# Single-residue replacements in an antibody Fv designed against an actinomycete Ig-like domain-containing protein

The target was an Ig-like domain-containing protein from Actinomycetes, or possibly one domain of it: MNAEPAESVRETHVPTPRGTVPALPGEVTLRYADGSLLRTPVVWPEITEEQVSQGGTGVEVTGIAWQTSLPVTATVWVRVSDAVQITSLAEESVRTRAGTPPPLPPTVTATYNDGSKDSRIAVDWDPVDPESYAQPGTFPVTGTVAGTDRQALATVTVTE

The starting binder was an antibody Fv of 230 residues: VH: EVQLVESGGGLVQPGGSLRLSCAASGFTRNSLRAHWVRQAPGKGLEWVAYIPLSTGVGYYADSVKGRFTISADTSKNTAYLQMNSLRAEDTAVYYCARTGPSENVPYFYLHYWGQGTLVTVSS VL: DIQMTQSPSSLSASVGDRVTITCRASQSIDDDLAWYQQKPGKAPKLLIYSADNLQSGVPSRFSGSRSGTDFTLTISSLQPEDFATYYCQQNFDSLWTFGQGTKVEIK

This is the structural model for those sequences.
């Protein structure tokens, strides 16, 4: 438990096609003054189909997260056109010590078919079994990203 | 045509208060956030605060936290910066800026800027 | 706070020169960096977002790149209208910071 309060919360983007209510991430990442990170559960208000019915519009929502009184924000970005598609997600490399949960990033960088990038794409990582990081080694973690069938991938390296 | 117009700047004594306004027009879709950025004479840009228009919960730079309050009135398309306990180092041109509903992939970057309004805090 | 350190603080160059400006973040900020141009008496203008993406309407002579925590703005062939001060800015989290700026003078 950190003795000082969190300094900031990582903002996230959740892209969605027009008319599609996206899933929002179940956790957010807190950053502390010493540079340490903590993933913590968050609860979001409901987003309605009407709120995402117009393209080229952002819907900002404020969530309630454990272990902070800081505002927690996600932005649902409703794409103007179905022609704008995610073509790749940057792979993540994560390191941890045996017995320590890997510090999975709350966002990944997406590249779109027009070459543009968004580094704030929210990712919902699959649960990590503690046995996976109990001993030194390497294992993958996949995650779900709204607005694409592509999965995010993190390669976790566990060291002594 | 998107326009942001700041007003409310002027001369004020240390310890005084001032309220800046930023009137927005020409947005065809909701703008997500309003920002204030200041620039002391002969100096660089310093981010001051932003407010998401949908939530109304402001975020502040440490240099102004507890003294400044950002707010917005969406019915008037206007953002405000209430500045209390002003100090000489708050002397600057204050710009309002908006992140916008981009035709591109959405990013939280300052696409639209006003002309600035000067605040002088003179001891 | 995440500190953004720009270099150089100023430079002079001739039309046609290749100009580079660097910005270093005090910690990892992923690609969450923008470059702004400010001409005297004017508000800043967004040039580059997400470290290397050119904003619509910005000439292709401008480009951005990242290596770790080092970010570079390059003007491949300086034009008279590029006389300005350039700022990097990080938006990695809810506490935004600008670099101190680099003044580019046309000689």
């Amino acid at each position: 438990m950190n003795a000082e309060p969190a300094e900031s919360v990582r903002e996230t983007h959740v892209p969605t096609p027009r008319g599609t209510v996206p899933a929002l991430p179940g956790e957010v990442t807190l950053r502390y003054a010493d540079g340490s990170l903590l993933r913590t559960p968050v609860v979001w208000p409901e987003i309605t189909e009407e709120q995402v019915s117009q393209g080229g519009t952002g819907v900002e929502v404020t969530g309630i997260a454990w272990q902070t009184s800081l505002p927690v924000t996600a932005t649902v970005w409703v794409r103007v056109s179905d022609a704008v598609q995610i073509t790749s997600l940057a792979e993540e490399s994560v390191r941890t010590r045996a017995g320590t949960p890997p510090p999975l990033p709350p966002t990944v960088t997406a590249t779109y078919n027009d070459g543009s990038k968004d580094s704030r794409i929210a990712v919902d990582w699959d649960p990590v079994d503690p046995e996976s990081y109990a001993q030194p080694g390497t294992f993958p973690v996949t995650g779900t990203v709204a607005g694409t069938d592509r999965q995010a991938l993190a390669t976790v390296t566990v060291t002594e | 045509e998107v326009q942001l117009v700041e007003s409310g700047g002027g001369l004020v004594q240390p310890g005084g208060s001032l309220r800046l306004s930023c009137a927005a027009s020409g947005f065809t879709r909701n703008s997500l956030r309003a920002h204030w950025v200041r620039q002391a004479p002969g100096k660089g840009l310093e981010w001051v605060a932003y407010i998401p228009l949908s939530t109304g919960v402001g975020y502040y730079a440490d240099s102004v936290k507890g003294r400044f309050t950002i707010s917005a009135d969406t019915s008037k398309n206007t953002a405000y910066l209430q500045m209390n306990s002003l100090r000489a180092e708050d002397t600057a041109v204050y710009y309002c800026a908006r992140t916008g509903p981009s035709e591109n992939v959405p990013y939280f970057y300052l696409h639209y800027w006003g002309q600035g309004t000067l605040v002088t805090v003179s001891s | 706070d995440i500190q953004m350190t720009q270099s150089p603080s100023s430079l002079s160059a001739s039309v046609g020169d290749r100009v580079t400006i660097t910005c270093r973040a005090s910690q990892s900020i992923d690609d969450d960096l923008a470059w702004y141009q400010q001409k005297p008496g004017k508000a800043p203008k967004l040039l580059i977002y997400s470290a290397d993406n050119l904003q619509s309407g910005v000439p292709s002579r401008f480009s951005g790149s990242r290596s770790g925590t080092d970010f570079t703005l390059t003007i491949s062939s300086l034009q008279p209208e590029d006389f300005a001060t350039y700022y990097c800015q990080q938006n990695f989290d809810s506490l935004w910071t600008f670099g101190q700026g680099t003044k580019v003078e046309i000689k």

Numbering is sequential along each chain and follows no antibody scheme. Binder residues are labelled heavy or light, and all others belong to the target. Structures and binding changes alike were computed, not measured in the laboratory.

The site consisted mostly of strands, with adjoining loops. At the outset, heavy Arg33 formed salt bridges with an acidic pair on the target, Glu11 and Glu60, while heavy Val57 and Tyr59 lay against target Pro71 and heavy Phe108 against target His13. The light chain faced a more basic surface, where its aspartates paired with target Arg10, Arg31 and Lys117. Each variant was made from, and compared with, the running best, initially the starting design.

(1) The first variant changed heavy asparagine 104 to phenylalanine, in CDR-H3, where the asparagine had only grazed target Trp77. Against the target, it was predicted to perform better than the starting design, and it became the running best. The new residue made a hydrogen bond from its backbone to Trp77 and packed against Val84, Tyr112 and Asp114. Covering this partly hydrophobic surface probably outweighed a lost hydrogen bond between heavy Tyr59 and target Thr73.

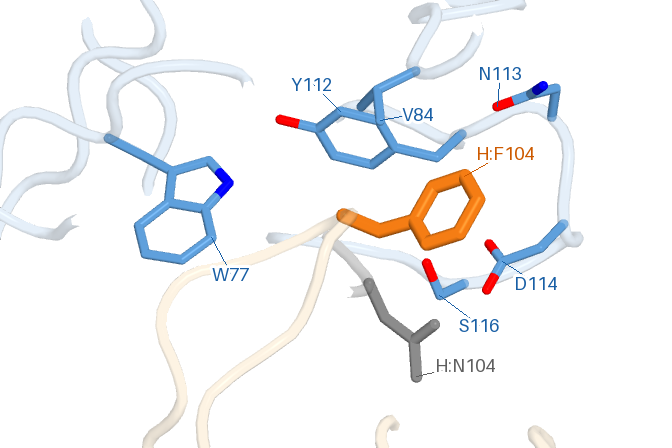
Heavy asparagine 104 (gray) to phenylalanine (orange), with target residues including Trp77, Val84, Tyr112 and Asp114 (blue). In every panel, a dashed line is a polar contact in that particular model; the discussion ignores those that don't recur across predictions.

(2) Changing light leucine 95 to tryptophan enlarged a CDR-L3 side chain that had rested on target Glu7 and Ser8. The variant was modelled as probably a worse binder and was set aside. The indole only brushed Leu70, and heavy Tyr59 lost its hydrogen bond to the backbone of target Pro71. The rigid ring seemingly could not settle where leucine had.

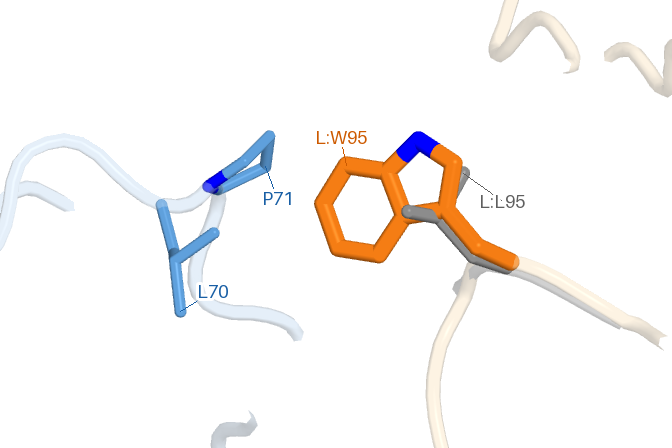
Light leucine 95 to tryptophan near target Leu70 and Pro71, with the earlier binder superposed on the new pose.

(3) In CDR-H1, heavy arginine 33 to aspartate reversed the charge of the residue that bridged target Glu11 and Glu60. Carrying this replacement, the binder was predicted to bind far worse than the running best, and it was discarded. No reliable pose emerged. The likely cause was the exchange of two salt bridges for repulsion among carboxylates.

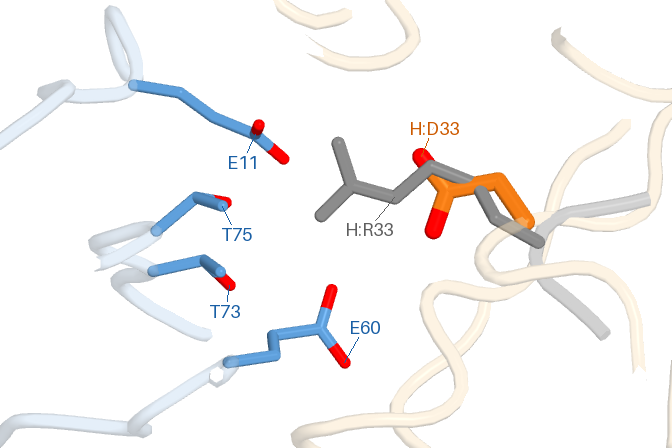
Heavy arginine 33 to aspartate, superposed on the earlier pose, with target Glu11, Glu60, Thr73 and Thr75.

(4) Light leucine 95 to glycine removed the side chain that lay against target Glu7 and Ser8. The expected effect on affinity was detrimental, so leucine stayed. Glycine held no consistent contact, and the heavy chain lost some of its hold on target Pro71, although it regained the hydrogen bond to Thr73. Together with the tryptophan result, this suggested a position suited to leucine's size and shape.

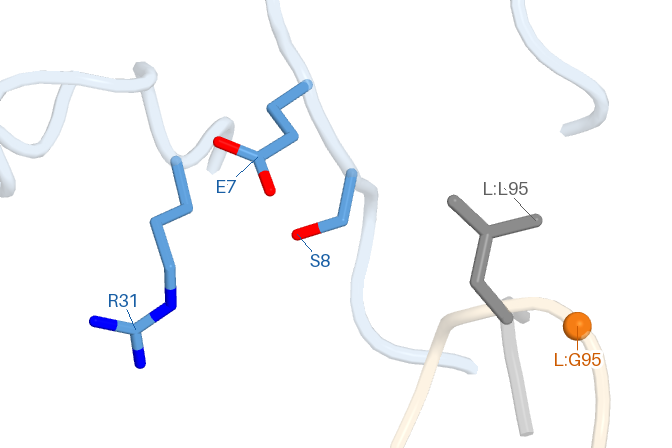
Light leucine 95 to glycine, with target Glu7, Ser8 and Arg31.

(5) In CDR-L1, light aspartate 32 to isoleucine replaced a residue that formed salt bridges with target Arg10 and Arg120 and a hydrogen bond with Ser119. According to the structural model, binding decreased sharply, and the replacement was dropped. The binder could not be placed with confidence, presumably because a hydrocarbon side chain could satisfy none of the three polar partners.

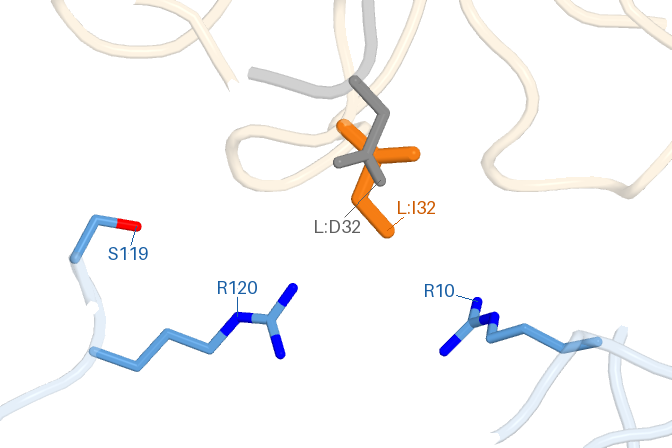
Light aspartate 32 to isoleucine, with target Arg10, Ser119 and Arg120.

(6) Heavy proline 106 to arginine altered a CDR-H3 residue that sat against target Trp77. The replacement had essentially no effect on predicted binding and was not kept. Arginine formed a salt bridge with Asp114 and touched Ser116, while heavy Tyr107 came to lie on target Trp77. These gains may simply have balanced the loss of the proline's packing and rigidity.

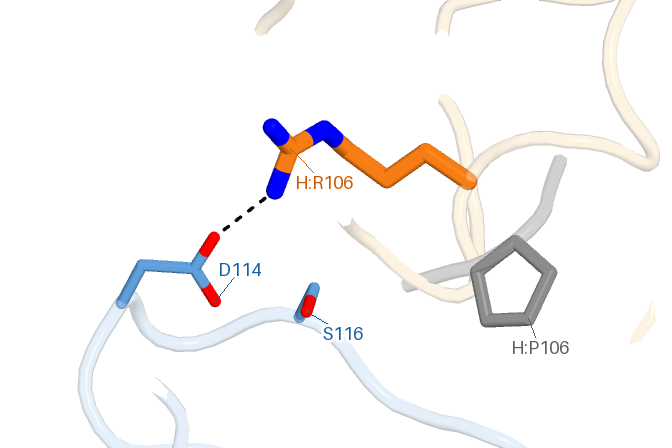
Heavy proline 106 to arginine near target Asp114 and Ser116, with the earlier binder superposed on the new pose.

(7) In CDR-L3, light serine 94 to isoleucine changed a residue whose backbone and side chain both made hydrogen bonds to the backbone of target Val9. The variant performed worse than the running best in the prediction, and serine was retained. Isoleucine made no lasting contact, and light Asp1 and Ile2 lost their contacts with target Glu7 and Arg31. The hydroxyl had probably helped pin the loop to the target strand.

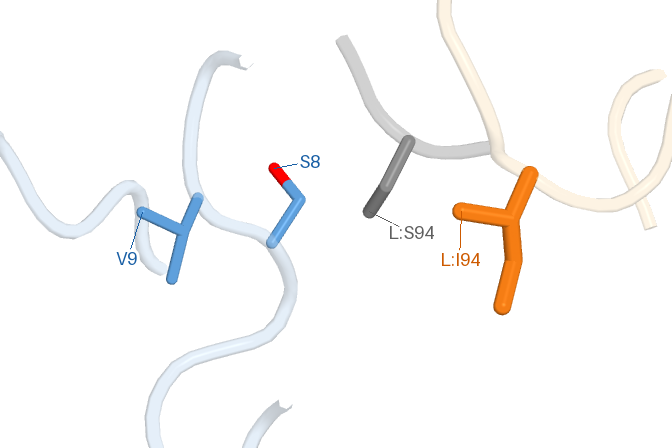
Light serine 94 to isoleucine, with target Ser8 and Val9.

(8) Light phenylalanine 92 to glutamate replaced a CDR-L3 residue that leaned on target Arg10 and made backbone hydrogen bonds to Arg10 and Arg120. The change was computed to be probably neutral and was not adopted. Glutamate preserved those contacts and added salt bridges with Arg10 and Arg31. The cost of stripping water from the charges may have cancelled their benefit.

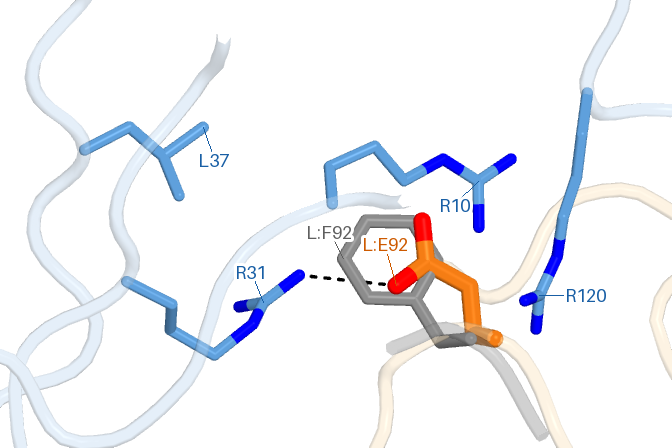
Light phenylalanine 92 to glutamate, with target Arg10, Arg31, Leu37 and Arg120.

(9) Heavy serine 102 to alanine removed a hydroxyl from a CDR-H3 residue in marginal contact with target Trp77. With alanine, the binder was expected to bind much like the running best, which stayed unchanged. The new residue touched Thr57 and made a backbone hydrogen bond to Trp77, but packing against Glu60 and Arg10 was reduced elsewhere, in what appeared to be an even trade.

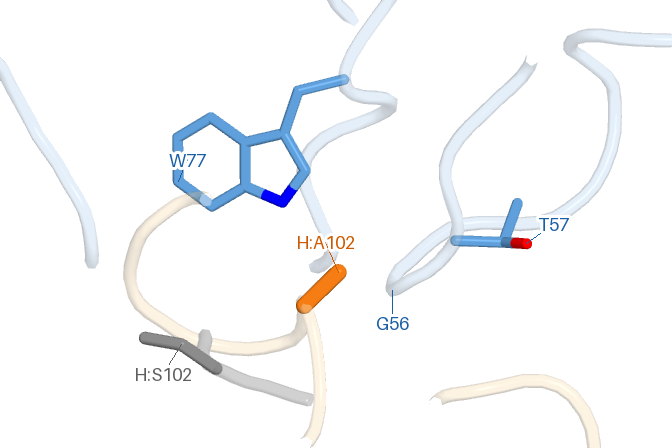
Heavy serine 102 to alanine, with target Gly56, Thr57 and Trp77.

(10) Heavy proline 106 to isoleucine put a branched side chain in place of the ring that met target Trp77. The computed effect on affinity was strongly detrimental, and proline remained. Without a trustworthy pose, contacts could not explain the result. Since arginine had been tolerated, branching close to the backbone was a more plausible cause than the loss of proline itself.

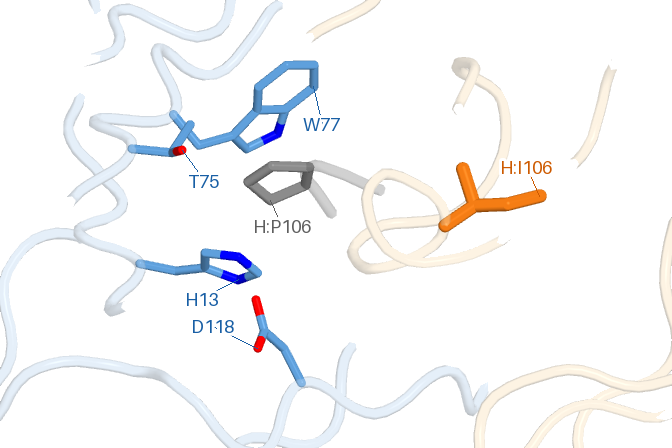
Heavy proline 106 to isoleucine, superposed on the earlier pose, with target His13, Thr75, Trp77 and Asp118.

(11) Light aspartate 32 to asparagine kept the shape but removed the charge of the residue engaging target Arg10, Ser119 and Arg120. In the model, binding fell steeply, and the variant was discarded. Asparagine touched Arg120 and made a hydrogen bond to it, but both salt bridges vanished, the pose shifted, and heavy Phe104 left target Val84 and Tyr112. Alongside the isoleucine result, this pointed to a need for the negative charge itself.

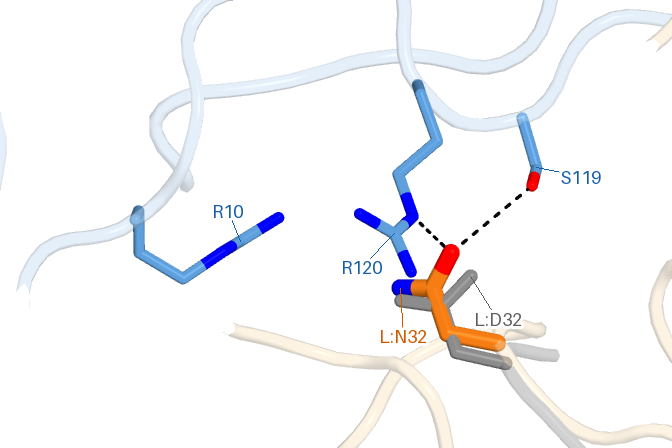
Light aspartate 32 to asparagine, with target Arg10, Ser119 and Arg120.

(12) Heavy valine 105 to arginine changed a CDR-H3 residue that lay against target Tyr112 and Asp118. The replacement improved predicted binding, and this variant became the running best. Arginine still packed against Tyr112, and added a salt bridge with Asp114 and a hydrogen bond with Ser116. Elsewhere, heavy Thr55 met target Glu60 and Val61, while heavy Phe104 parted from target Tyr112. An aliphatic stem with a charged tip probably suited this aromatic and acidic patch better than valine had.

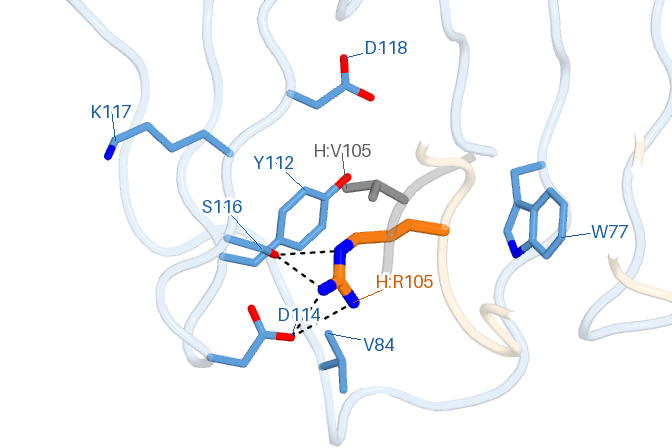
Heavy valine 105 to arginine, with target residues including Tyr112, Asp114, Ser116 and Asp118.

(13) In CDR-H2, heavy proline 52 to arginine lengthened a residue that scarcely reached target Glu60 and Thr73. The variant was predicted to perform worse than the running best and was not retained. Arginine formed salt bridges with Glu11 and Glu60 and lay on Thr73, but heavy Ser54 and Tyr59 lost their hydrogen bonds to the target backbone. Heavy Arg33 already served both glutamates, so another cation may have added little while disturbing the loop.

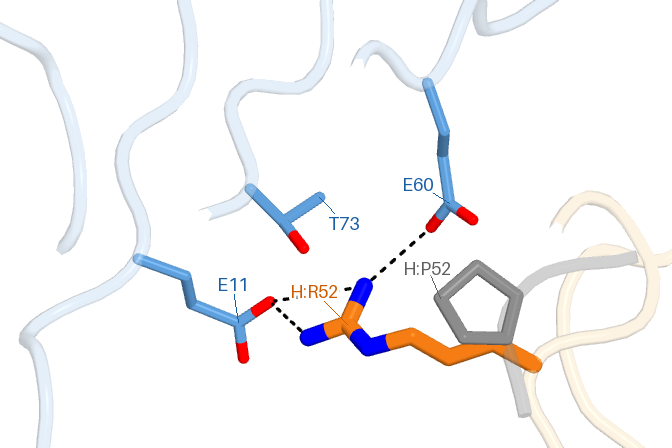
Heavy proline 52 to arginine, with target Glu11, Glu60 and Thr73.

(14) Light phenylalanine 92 to tyrosine added a hydroxyl to the residue that held target Arg10 through packing and a backbone hydrogen bond. The model marked it as probably a worse binder, so phenylalanine was kept. Tyrosine made the same contacts, which therefore offered no explanation for the decline.

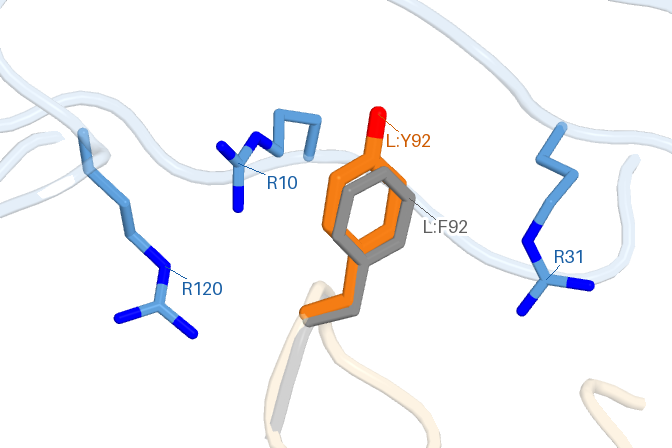
Light phenylalanine 92 to tyrosine, with target Arg10, Arg31 and Arg120.

(15) Heavy serine 102 to proline introduced a ring at the position that skimmed target Trp77. Carrying proline, the binder was computed to bind worse than the running best and was set aside. The ring packed against Thr57 and Trp77, while heavy Ser54 lost its hydrogen bond to the backbone of target Glu60. As alanine had been tolerated earlier, proline's constraint on the backbone seemed a likelier cause than the missing hydroxyl.

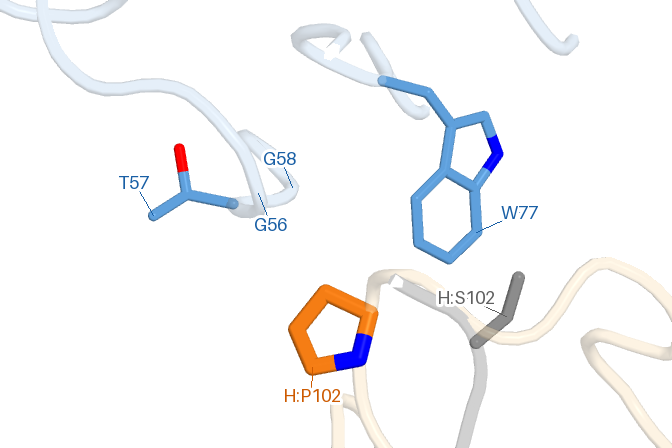
Heavy serine 102 to proline near target Gly56, Thr57, Gly58 and Trp77, with the earlier binder superposed on the new pose.

(16) Light leucine 95 to tyrosine placed a phenol where leucine rested on target Glu7. The predicted effect on affinity was severely detrimental, and leucine again stayed. Tyrosine lay against Ser8 instead, and light Asp1 came close to the like charge of target Glu7, although a similar approach by heavy Asp62 was relieved. A poor fit of the ring was plausible, but the contacts did not account for the size of the loss.

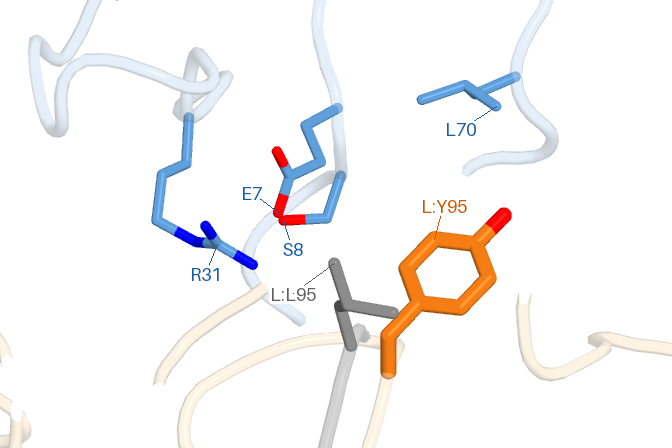
Light leucine 95 to tyrosine, with target Glu7, Ser8, Arg31 and Leu70.

(17) In CDR-L2, light asparagine 53 to threonine replaced a side chain that made a hydrogen bond to the backbone of target Gly115. According to the model, binding decreased, and the replacement was not kept. Threonine only brushed Gly115 and Lys117, probably lacking the reach of the amide. A new salt bridge between light Asp31 and target Lys117 apparently did not compensate.

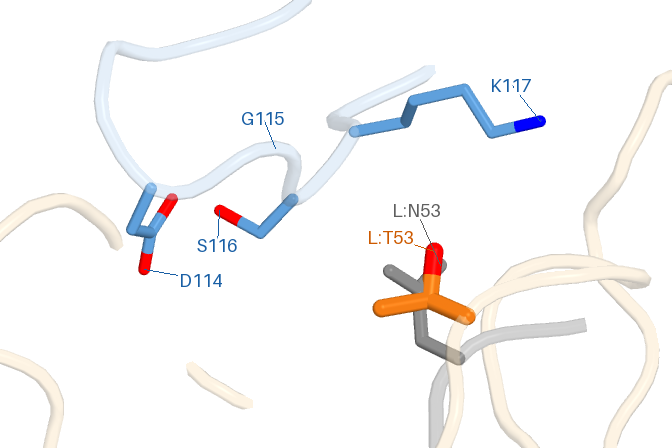
Light asparagine 53 to threonine, with target Asp114, Gly115, Ser116 and Lys117.

The best design overall was variant 12, which combined heavy asparagine 104 to phenylalanine with heavy valine 105 to arginine. It was predicted to bind far better than the starting design, with moderate confidence in the modelled interface.

Its sequence was: VH: EVQLVESGGGLVQPGGSLRLSCAASGFTRNSLRAHWVRQAPGKGLEWVAYIPLSTGVGYYADSVKGRFTISADTSKNTAYLQMNSLRAEDTAVYYCARTGPSEFRPYFYLHYWGQGTLVTVSS VL: DIQMTQSPSSLSASVGDRVTITCRASQSIDDDLAWYQQKPGKAPKLLIYSADNLQSGVPSRFSGSRSGTDFTLTISSLQPEDFATYYCQQNFDSLWTFGQGTKVEIK

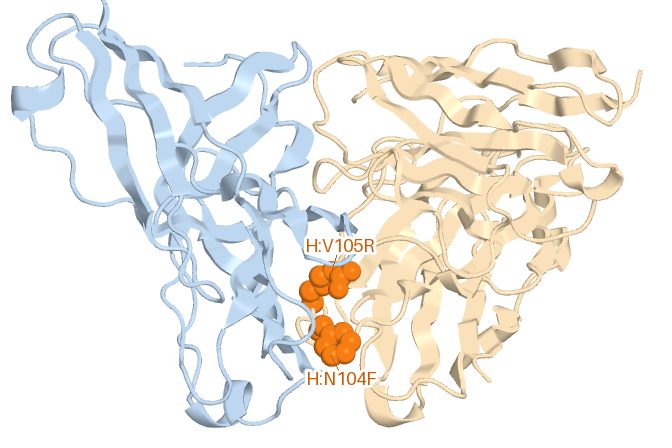
The final complex, with the target in pale blue, the binder in pale orange, and the side chains of heavy Phe104 and Arg105 as orange spheres.

Taken together, the predictions favored a binder with two charged anchors: arginine at heavy 33 for target Glu11 and Glu60, and aspartate at light 32 for target Arg10 and Arg120. Both gains arose in CDR-H3, from an aromatic ring at heavy 104, finally lying on target Val80 and Val84, and a long cation at heavy 105 beside target Tyr112, Asp114 and Ser116. In the light chain, the predictions also favored Ser94 and Asn53 as hydrogen-bonding partners for the target backbone, and the mid-sized aliphatic Leu95 against target Glu7.

The changes to avoid, on the same computed evidence, were reversing the charge at heavy 33 or removing it at light 32, glycine or a large aromatic at light 95, tyrosine at light 92, isoleucine at heavy 106 and proline at heavy 102. New salt bridges alone did not ensure better predicted binding, since those from heavy 106 and light 92 brought no net gain and those from heavy 52 accompanied a loss.